Researcher: The target is malonate decarboxylase acyl carrier protein from Pseudomonadota: MEILEFEFKAGAPATQRCLVGCVGSGDLEVLMEPNVDGVLSVQVTTSVDGSEARWQNLFERMFAESLYPAMKLEINDFGATPGVVRLRIEQGLEEMGHA

The starting binder is a nanobody, numbered sequentially rather than by an antibody scheme: DVQLVESGGGLVQPGGSLRLSCAASGRIDSNYSMGWFRQAPGKEREFIGAIYLDNGEIYYALSEKGRFTISRDNSKNTLYLQMNSLRPEDTAVYYCAARLFTKGGRRLPDYWGQGTLVTVSS

Predicted starting complex, target first:
């Protein structure tokens, strides 16, 4: 089990917290909450050693060139594909009013 | 290395104004943000706002209600915090911080100033 941590530039802080996704195979659970430090921080809990590069590539494509709200993302991965990860994060943003 | 030195704190009456400065020196480039935080006694540190050095965008904490303004002197690497309509609850140590961001999202240590005390009291 590895815990991976990332930090990116962010825009204005998110204003509320939400939880999206589920514990089923091929999905993930994402807790999204305001970040009082004014950045986008991401923590991934995964059982697959050596997966950091795949997560880094995904998040670089999502976050490095676009400003998302300042928030903390806590991800518990259950075998999600990059598309599912992106979908759940975007779902959470819509629920928080940042779509 | 980046060094940050805050100045301009002091005692001010309620309703007054104060401008804080943060002089940055060392190797600071467009990959950094610079920002203001504050910490009142017995409370957790509170984000006020930041500027991204690559595009000049400024973002404020949502709790901020327009009394504080962040600006920057590009030629001197100096960040300012203009505080208006000050209230006793604004009493805190105010900190300047610089953060370096990478495309890959590596978490890197922040640079912090020593802080400057602002006391709002009659």
């Amino acid at each position: 089990m590895e815990i991976l941590e990332f930090e990116f530039k962010a825009g204005a802080p998110a204003t509320q917290r939400c939880l999206v996704g589920c514990v089923g195979s091929g999905d993930l659970e994402v807790l999204m909450e305001p970040n009082v430090d004014g950045v986008l921080s991401v923590q991934v809990t995964t059982s697959v050693d050596g997966s950091e590069a795949r997560w880094q590539n995904l998040f670089e494509r999502m976050f490095a060139e676009s400003l998302y709200p300042a928030m903390k993302l806590e991800i518990n991965d259950f075998g999600a594909t990059p598309g599912v990860v992106r979908l759940r994060i975007e779902q959470g943003l819509e629920e928080m009013g940042h779509a | 290395d980046v060094q940050l030195v805050e100045s301009g704190g002091g005692l001010v009456q309620p309703g007054g104004s104060l401008r804080l400065s943060c002089a940055a020196s060392g190797r600071i480039d467009s990959n950094y943000s610079m920002g203001w935080f504050r910490q009142a006694p017995g409370k957790e540190r509170e984000f006020i706002g930041a500027i991204y050095l690559d595009n000049g965008e400024i973002y404020y904490a949502l709790s901020e209600k327009g009394r504080f303004t962040i600006s920057r002197d590009n030629s001197k690497n100096t960040l300012y915090l203009q505080m208006n309509s000050l209230r006793p609850e604004d009493t805190a140590v105010y900190y300047c911080a610089a953060r370096l961001f990478t495309k890959g999202g590596r978490r890197l240590p922040d640079y912090w100033g020593q802080g400057t005390l602002v006391t709002v009291s009659s």

Where does it sit?

Modeller: All structures and binding changes here are computed predictions, not experimental observations. In the binder's CDR3, Phe101 lies against target Glu7, Phe8, Lys9 and Val39, while Lys103 reaches Glu60 on a target helix. CDR2 covers the target loop around Lys9 to Ala12, and framework Phe47 rests on the target loop from Val36 to Gly38.

Researcher: With that as the parent sequence, what does Arg99Lys + Phe101Gly do?

Modeller: It gives a large predicted loss. In the parent, Arg99 of CDR3 hydrogen-bonds to the backbone of target Asp37. Lysine keeps its charge, but glycine removes the whole ring at 101, plausibly leaving a gap. The variant cannot be placed reliably, so that is an inference.

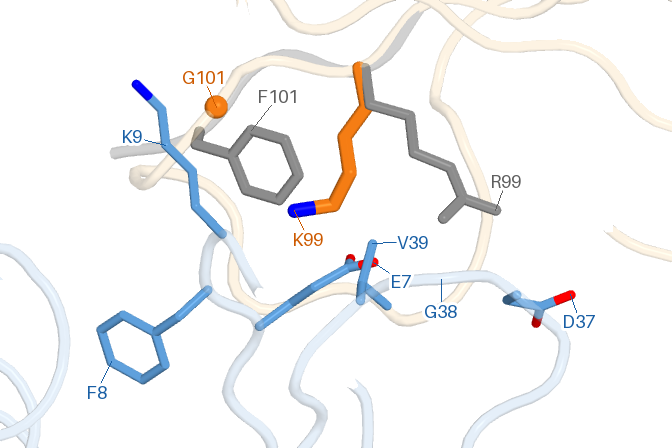
Arg99Lys + Phe101Gly laid onto the parent pose near target Glu7, Phe8, Asp37 and Val39, with old side chains gray, new ones orange and target residues blue. Only one of the repeated predictions is pictured each time, with dashes for its possible hydrogen bonds; the text follows the consensus of the predictions, so the two can differ.

Researcher: And Tyr52Leu + Phe101Arg + Arg107Tyr?

Modeller: Predicted affinity decreases sharply, with no dependable pose. Tyr52 in CDR2 lies against target Lys9 and hydrogen-bonds to the Ala10 backbone, which a leucine side chain cannot do. Arginine at 101 would bring positive charge near that same lysine. Either could matter more than replacing Arg107, which only grazes target Glu5 and Glu7.

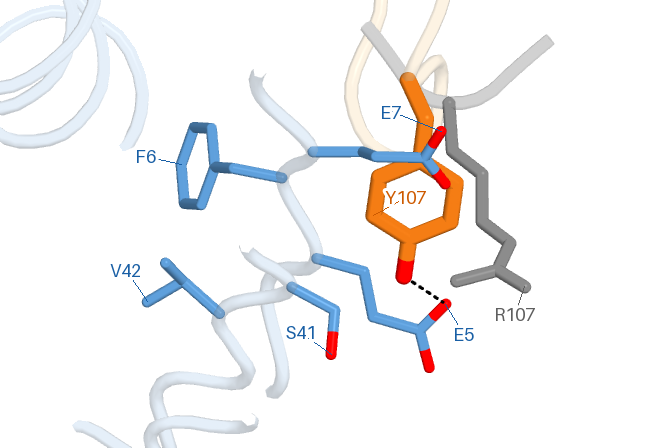
Arg107Tyr beside target Glu5, Phe6 and Glu7.

Researcher: What about Asp54Asn + Arg106Ser + Leu108Ile?

Modeller: By the model, it is far less likely to bind. Asp54 in CDR2 forms a salt bridge with target Lys9, whereas CDR3 residues 106 and 108 make no lasting contact. Neutralizing the aspartate is a plausible cause, although there is no trustworthy pose to check.

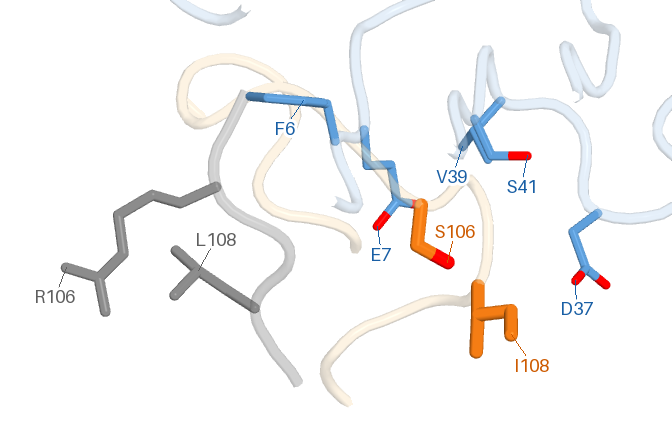
Arg106Ser + Leu108Ile laid onto the parent pose, with target Phe6, Glu7, Asp37 and Val39.

Researcher: How does Tyr52Lys + Gly104Ala + Arg106Asn fare?

Modeller: The predicted loss is large, and the placement uncertain. Lysine at 52 trades an aromatic ring for a positive charge beside target Lys9, which may repel it. Binder Gly104 only skims the target, but the three effects cannot be separated.

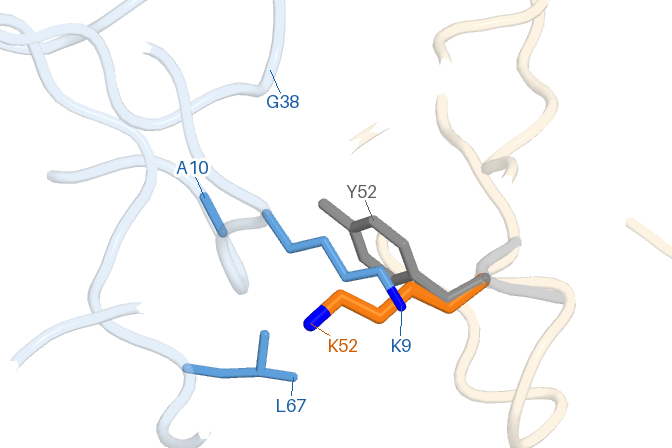
Tyr52Lys laid onto the parent pose near target Lys9, Ala10 and Leu67.

Researcher: What happens with Arg99Ile + Leu100Arg + Thr102Ser?

Modeller: Predicted affinity decreases greatly, and no clear pose emerges. An isoleucine side chain cannot replace arginine's hydrogen bond to target Asp37. Binder residues 100 and 102 have little contact to lose, though changing them could reshape CDR3.

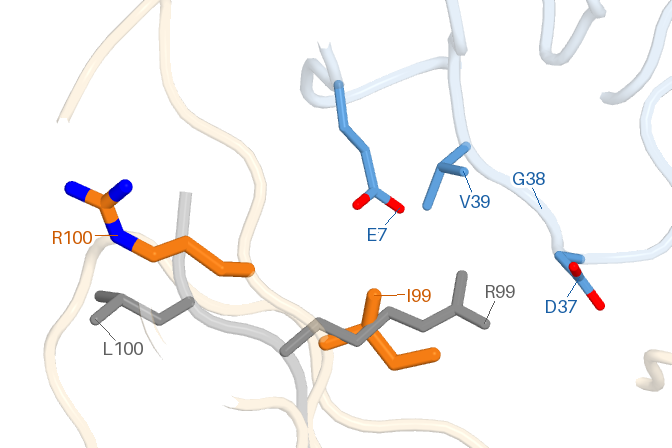
Arg99Ile + Leu100Arg laid onto the parent pose near target Glu7, Asp37 and Val39.

Researcher: And the trial of Asp54Ser + Leu108Thr?

Modeller: It is much less likely to bind, by the model, and has no settled position. Short, neutral serine cannot form the salt bridge to target Lys9. That again suggests the charge at 54 matters, although both trials removing it also change binder Leu108.

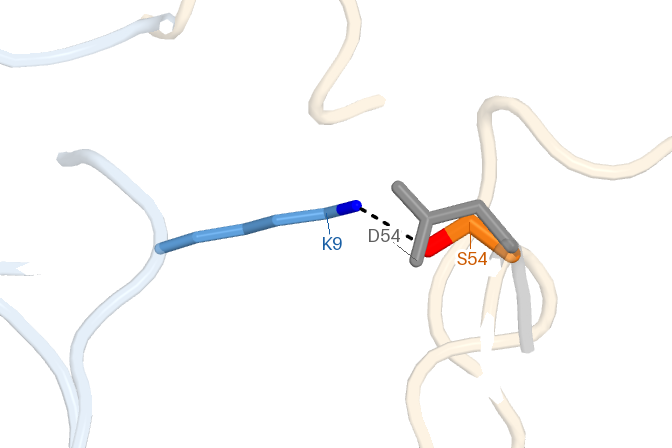
Asp54Ser beside target Lys9.

Researcher: What about Tyr59Val + Phe101Trp + Lys103Arg?

Modeller: It gives a large predicted gain and becomes the parent sequence. Trp101 covers the same target residues as phenylalanine, Glu7, Phe8, Lys9 and Val39, with a broader ring. Arg103 forms a salt bridge with target Glu60, which lysine merely rested against. In CDR2, the smaller Val59 keeps target Gly11 but gives up Ala12 and Leu67, and binder Tyr52 picks up the Leu67 contact. Fuller packing and charge pairing could both contribute, but no substitution is isolated.

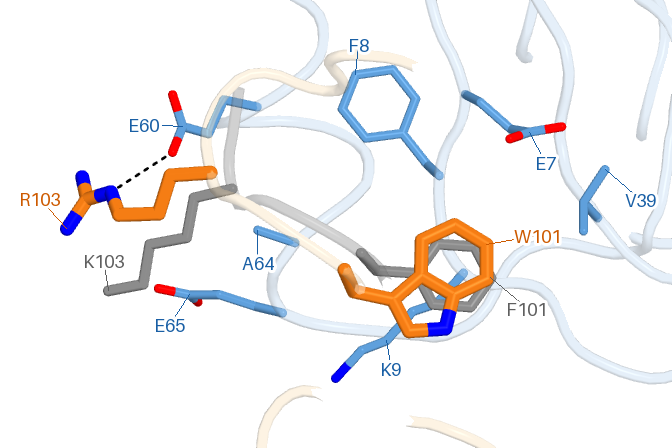
Phe101Trp + Lys103Arg with target Glu7, Phe8, Lys9, Val39 and Glu60.

Researcher: From that parent, what does Asp54Glu + Val59Tyr + Gly104Ser do?

Modeller: Predicted affinity decreases steeply. Yet Glu54 retains the salt bridge to target Lys9, Tyr59 touches target Gly11 and Leu67, and Ser104 meets target Gln56. The contacts do not explain this loss.

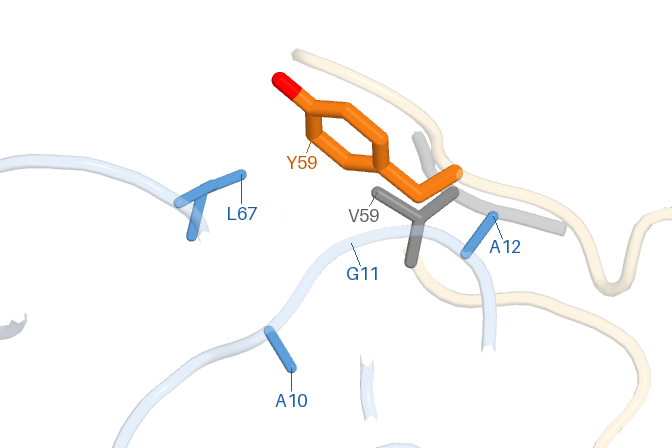
Val59Tyr near target Gly11, Ala12 and Leu67.

Researcher: And Arg103Gly + Gly105Thr + Arg107Asn?

Modeller: That brings a large predicted loss. Position 103 exchanges its salt bridge to target Glu60 for a backbone hydrogen bond to Gln56. Thr105 loses glycine's backbone-to-backbone hydrogen bond with target Glu7, perhaps because a branched residue distorts the loop, and Asn107 also lets go of Glu7. Binder Arg106 forms a new salt bridge to that glutamate, apparently without compensating.

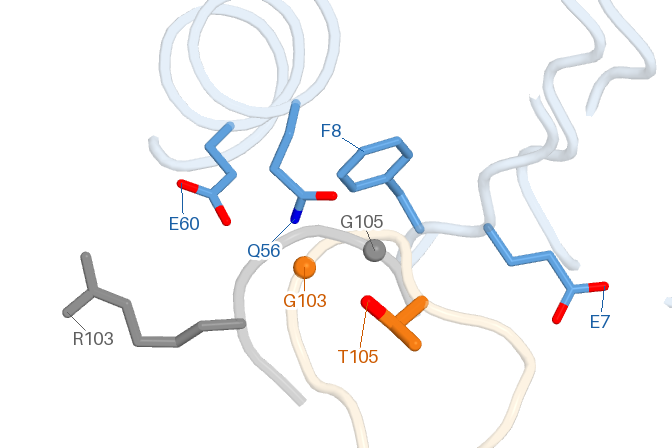
Gly105Thr + Arg103Gly with target Glu7, Gln56 and Glu60.

Researcher: How about Asp54Ser + Val59Tyr + Arg103Lys?

Modeller: The model makes it far less likely to bind and cannot place it reliably. Ser54 removes the charge facing target Lys9, while 59 and 103 revert to their starting residues. Retaining Trp101 is evidently not enough to offset the combination.

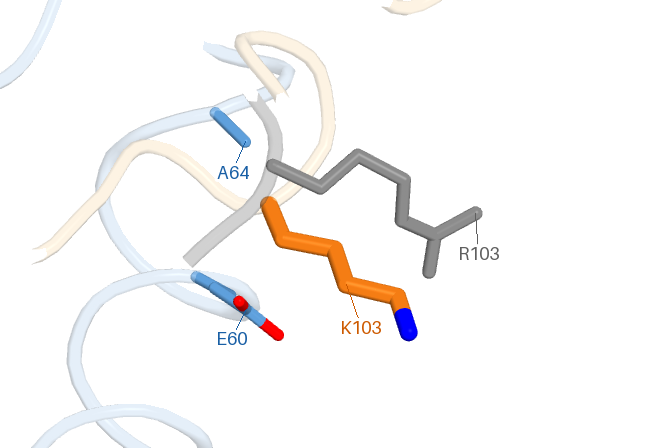
Arg103Lys near target Glu60 and Ala64.

Researcher: What does Gly104Ala + Asp110Gly do?

Modeller: Predicted affinity increases, and this becomes the parent sequence. Ala104 adds a methyl group and settles against Gln56 on the target helix, which glycine only brushed. Position 110 has no stable target contact before or after, but removing an acid might suit this acidic surface or alter CDR3 flexibility. Either substitution could be responsible.

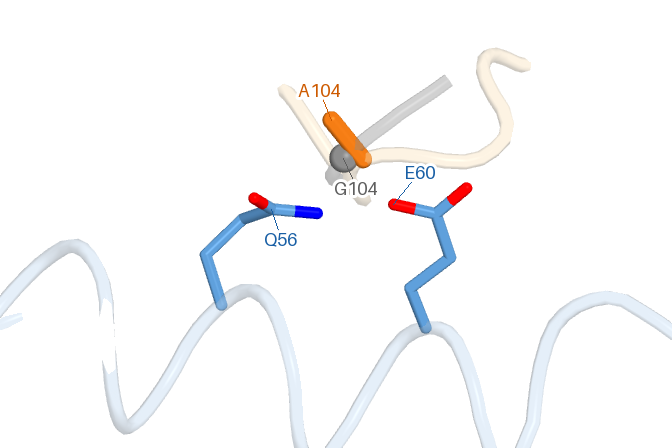
Gly104Ala near target Gln56 and Glu60.

Researcher: And Thr102Val + Arg107Tyr?

Modeller: The result is a large predicted loss. In this parent, Arg107 lies along the target strand from Glu5 to Glu7 and forms a salt bridge with Glu5. Neutral tyrosine scarcely reaches Glu7. Binder Arg103 also loses its contacts with target Ala64 and Glu65, and Ala104 leaves target Gln56, suggesting a wider loop shift. Neither residue at 102 makes lasting contact, though an indirect effect is possible.

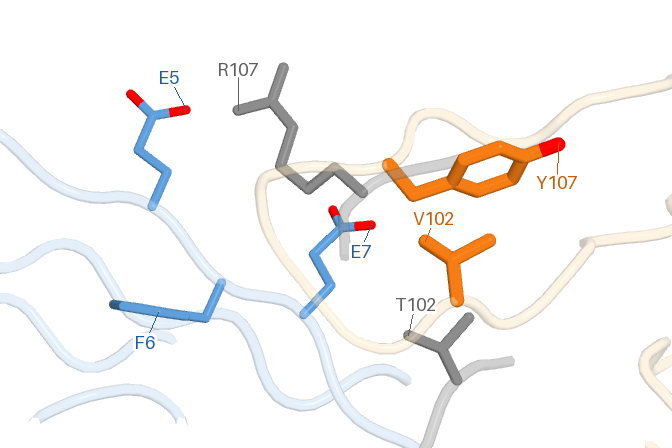
Arg107Tyr + Thr102Val with target Glu5, Phe6 and Glu7.

Researcher: What about Arg99Lys + Arg103Ser?

Modeller: Predicted affinity is essentially unchanged, so the parent sequence stays. Arg99 now forms a salt bridge with target Glu7, and lysine preserves it. Ser103 gives up arginine's salt bridges to target Glu60 and Glu65 but hydrogen-bonds to Glu60. A small polar residue may therefore suffice there. The tolerance of Lys99 also points toward Phe101Gly as the problem in the first trial, though the background differs.

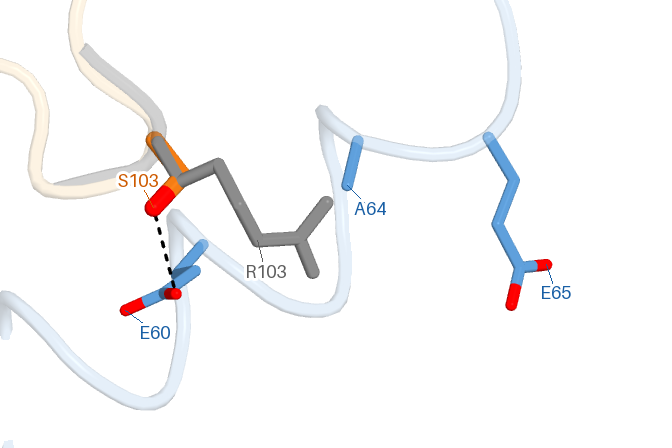
Arg103Ser near target Glu60, Ala64 and Glu65.

Researcher: How does Val59Met + Arg99Tyr fare?

Modeller: It is far less likely to bind, by the model, with no dependable pose. Tyrosine cannot supply the positive charge that pairs with target Glu7. Methionine is longer than valine and might also fit poorly against target Gly11.

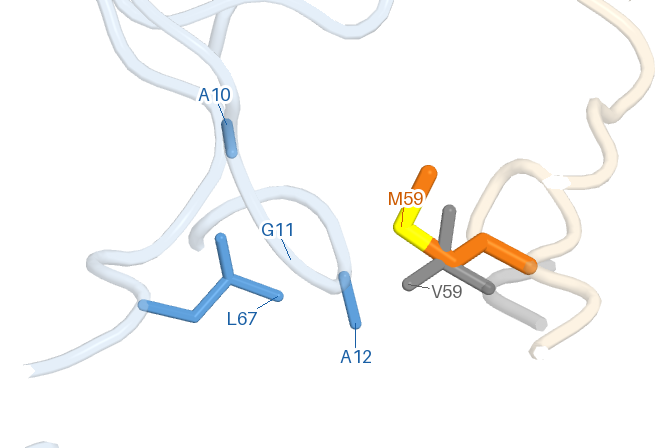
Val59Met near target Gly11, Ala12 and Leu67.

Researcher: And Arg99Asp + Arg103Glu + Ala104Gly?

Modeller: Predicted affinity decreases sharply. Two arginines become acids where the parent faces target Glu7, Glu60 and Glu65, and the methyl group near target Gln56 disappears. Repulsion is a reasonable inference, though the variant's placement is uncertain.

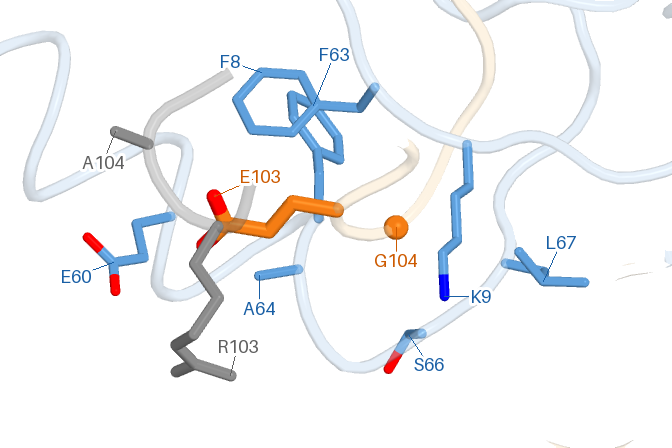
Arg103Glu + Ala104Gly laid onto the parent pose, with target Phe8, Glu60 and Ala64.

Researcher: What happens with Asp54Ser + Arg99Asp + Ala104Gly?

Modeller: There is a large predicted loss and no reliable pose. The substitutions remove the charge partners of target Lys9 and Glu7, and shrink the residue next to target Gln56. Keeping binder Arg103 does not rescue the design.

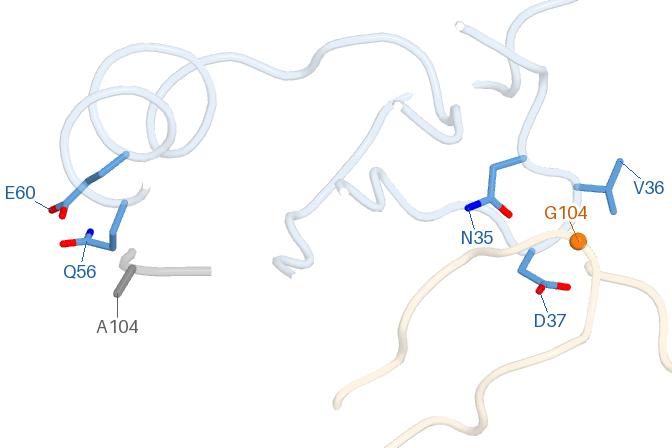
Ala104Gly laid onto the parent pose, with target Asp37, Gln56 and Glu60.

Researcher: How about Asp54Lys + Val59Ser + Arg103Glu?

Modeller: By the model, binding is much less likely. No pose is clear, but in the parent's arrangement Lys54 would face target Lys9, and Glu103 would face target Glu60 and Glu65, probably causing repulsion at both places. Ser59 also offers less nonpolar surface to target Gly11.

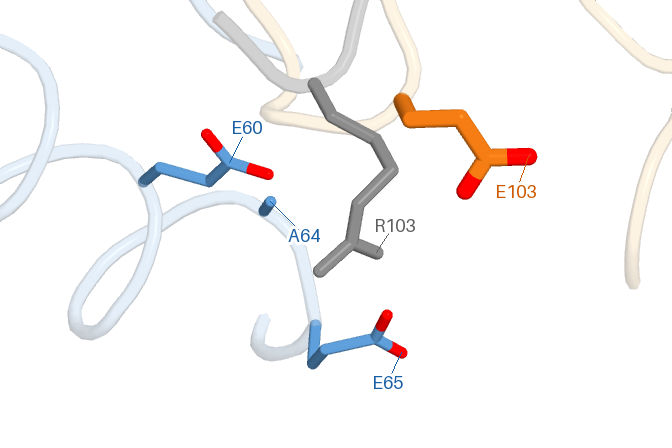
Arg103Glu laid onto the parent pose near target Glu60, Ala64 and Glu65.

Researcher: And Val59Ala + Gly105Ala + Arg107Asn?

Modeller: The predicted loss is large. Ala59 still touches target Gly11, but Ala105 loses the backbone hydrogen bond to target Glu7. Asn107 bonds to that glutamate's backbone while surrendering the salt bridge to target Glu5. Elsewhere, binder Trp101 loses target Glu7, and Arg103 loses target Ala64 and Glu65. The loop may need glycine at 105, although both trials replacing it also carry Arg107Asn.

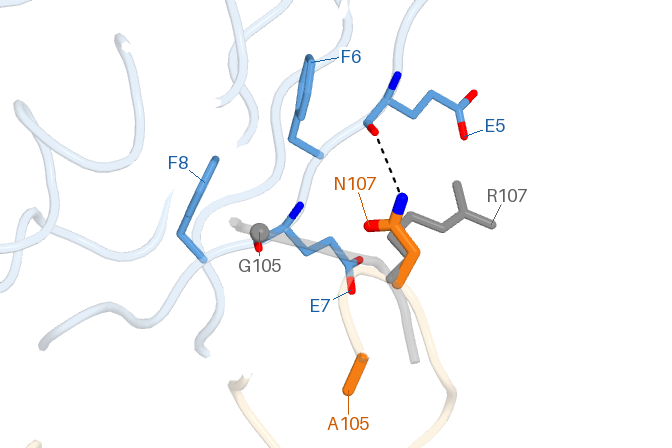
Arg107Asn + Gly105Ala along target Glu5, Phe6, Glu7 and Phe8.

Researcher: Which design is best overall?

Modeller: The one carrying Tyr59Val + Phe101Trp + Lys103Arg + Gly104Ala + Asp110Gly, with a large predicted gain over the start and a confidently modelled interface: DVQLVESGGGLVQPGGSLRLSCAASGRIDSNYSMGWFRQAPGKEREFIGAIYLDNGEIVYALSEKGRFTISRDNSKNTLYLQMNSLRPEDTAVYYCAARLWTRAGRRLPGYWGQGTLVTVSS

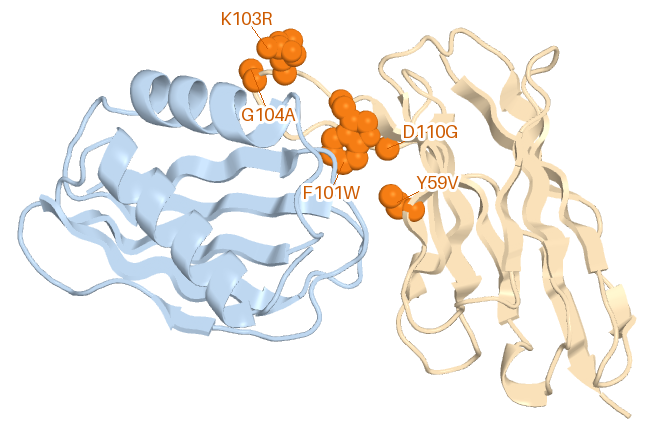
The final complex, with the target pale blue, the binder pale orange and side chains that differ from the start as orange spheres.

Researcher: So what does this target want from a binder?

Modeller: The predictions favor aromatic packing surrounded by complementary charges. That means a large ring at binder 101 over target Glu7 to Lys9 and Val39, and Tyr52 against target Lys9, Ala10 and Leu67. Around these, they favor Asp54 opposite target Lys9, arginine or lysine at 99 opposite target Glu7, and Arg107 opposite target Glu5. Position 103 appears to need a partner for target Glu60, either arginine or, alongside Lys99, serine.

Compact residues complete the favored fit: Val59 at target Gly11, Ala104 at target Gln56, and Gly105 against the backbone of target Glu7. Because the substitutions come in groups, each preference is an inference. The predictions argue against removing the rings at 52 and 101, neutralizing or reversing the charge at 54, placing acids at 99 or 103, and replacing Gly105 or Arg107.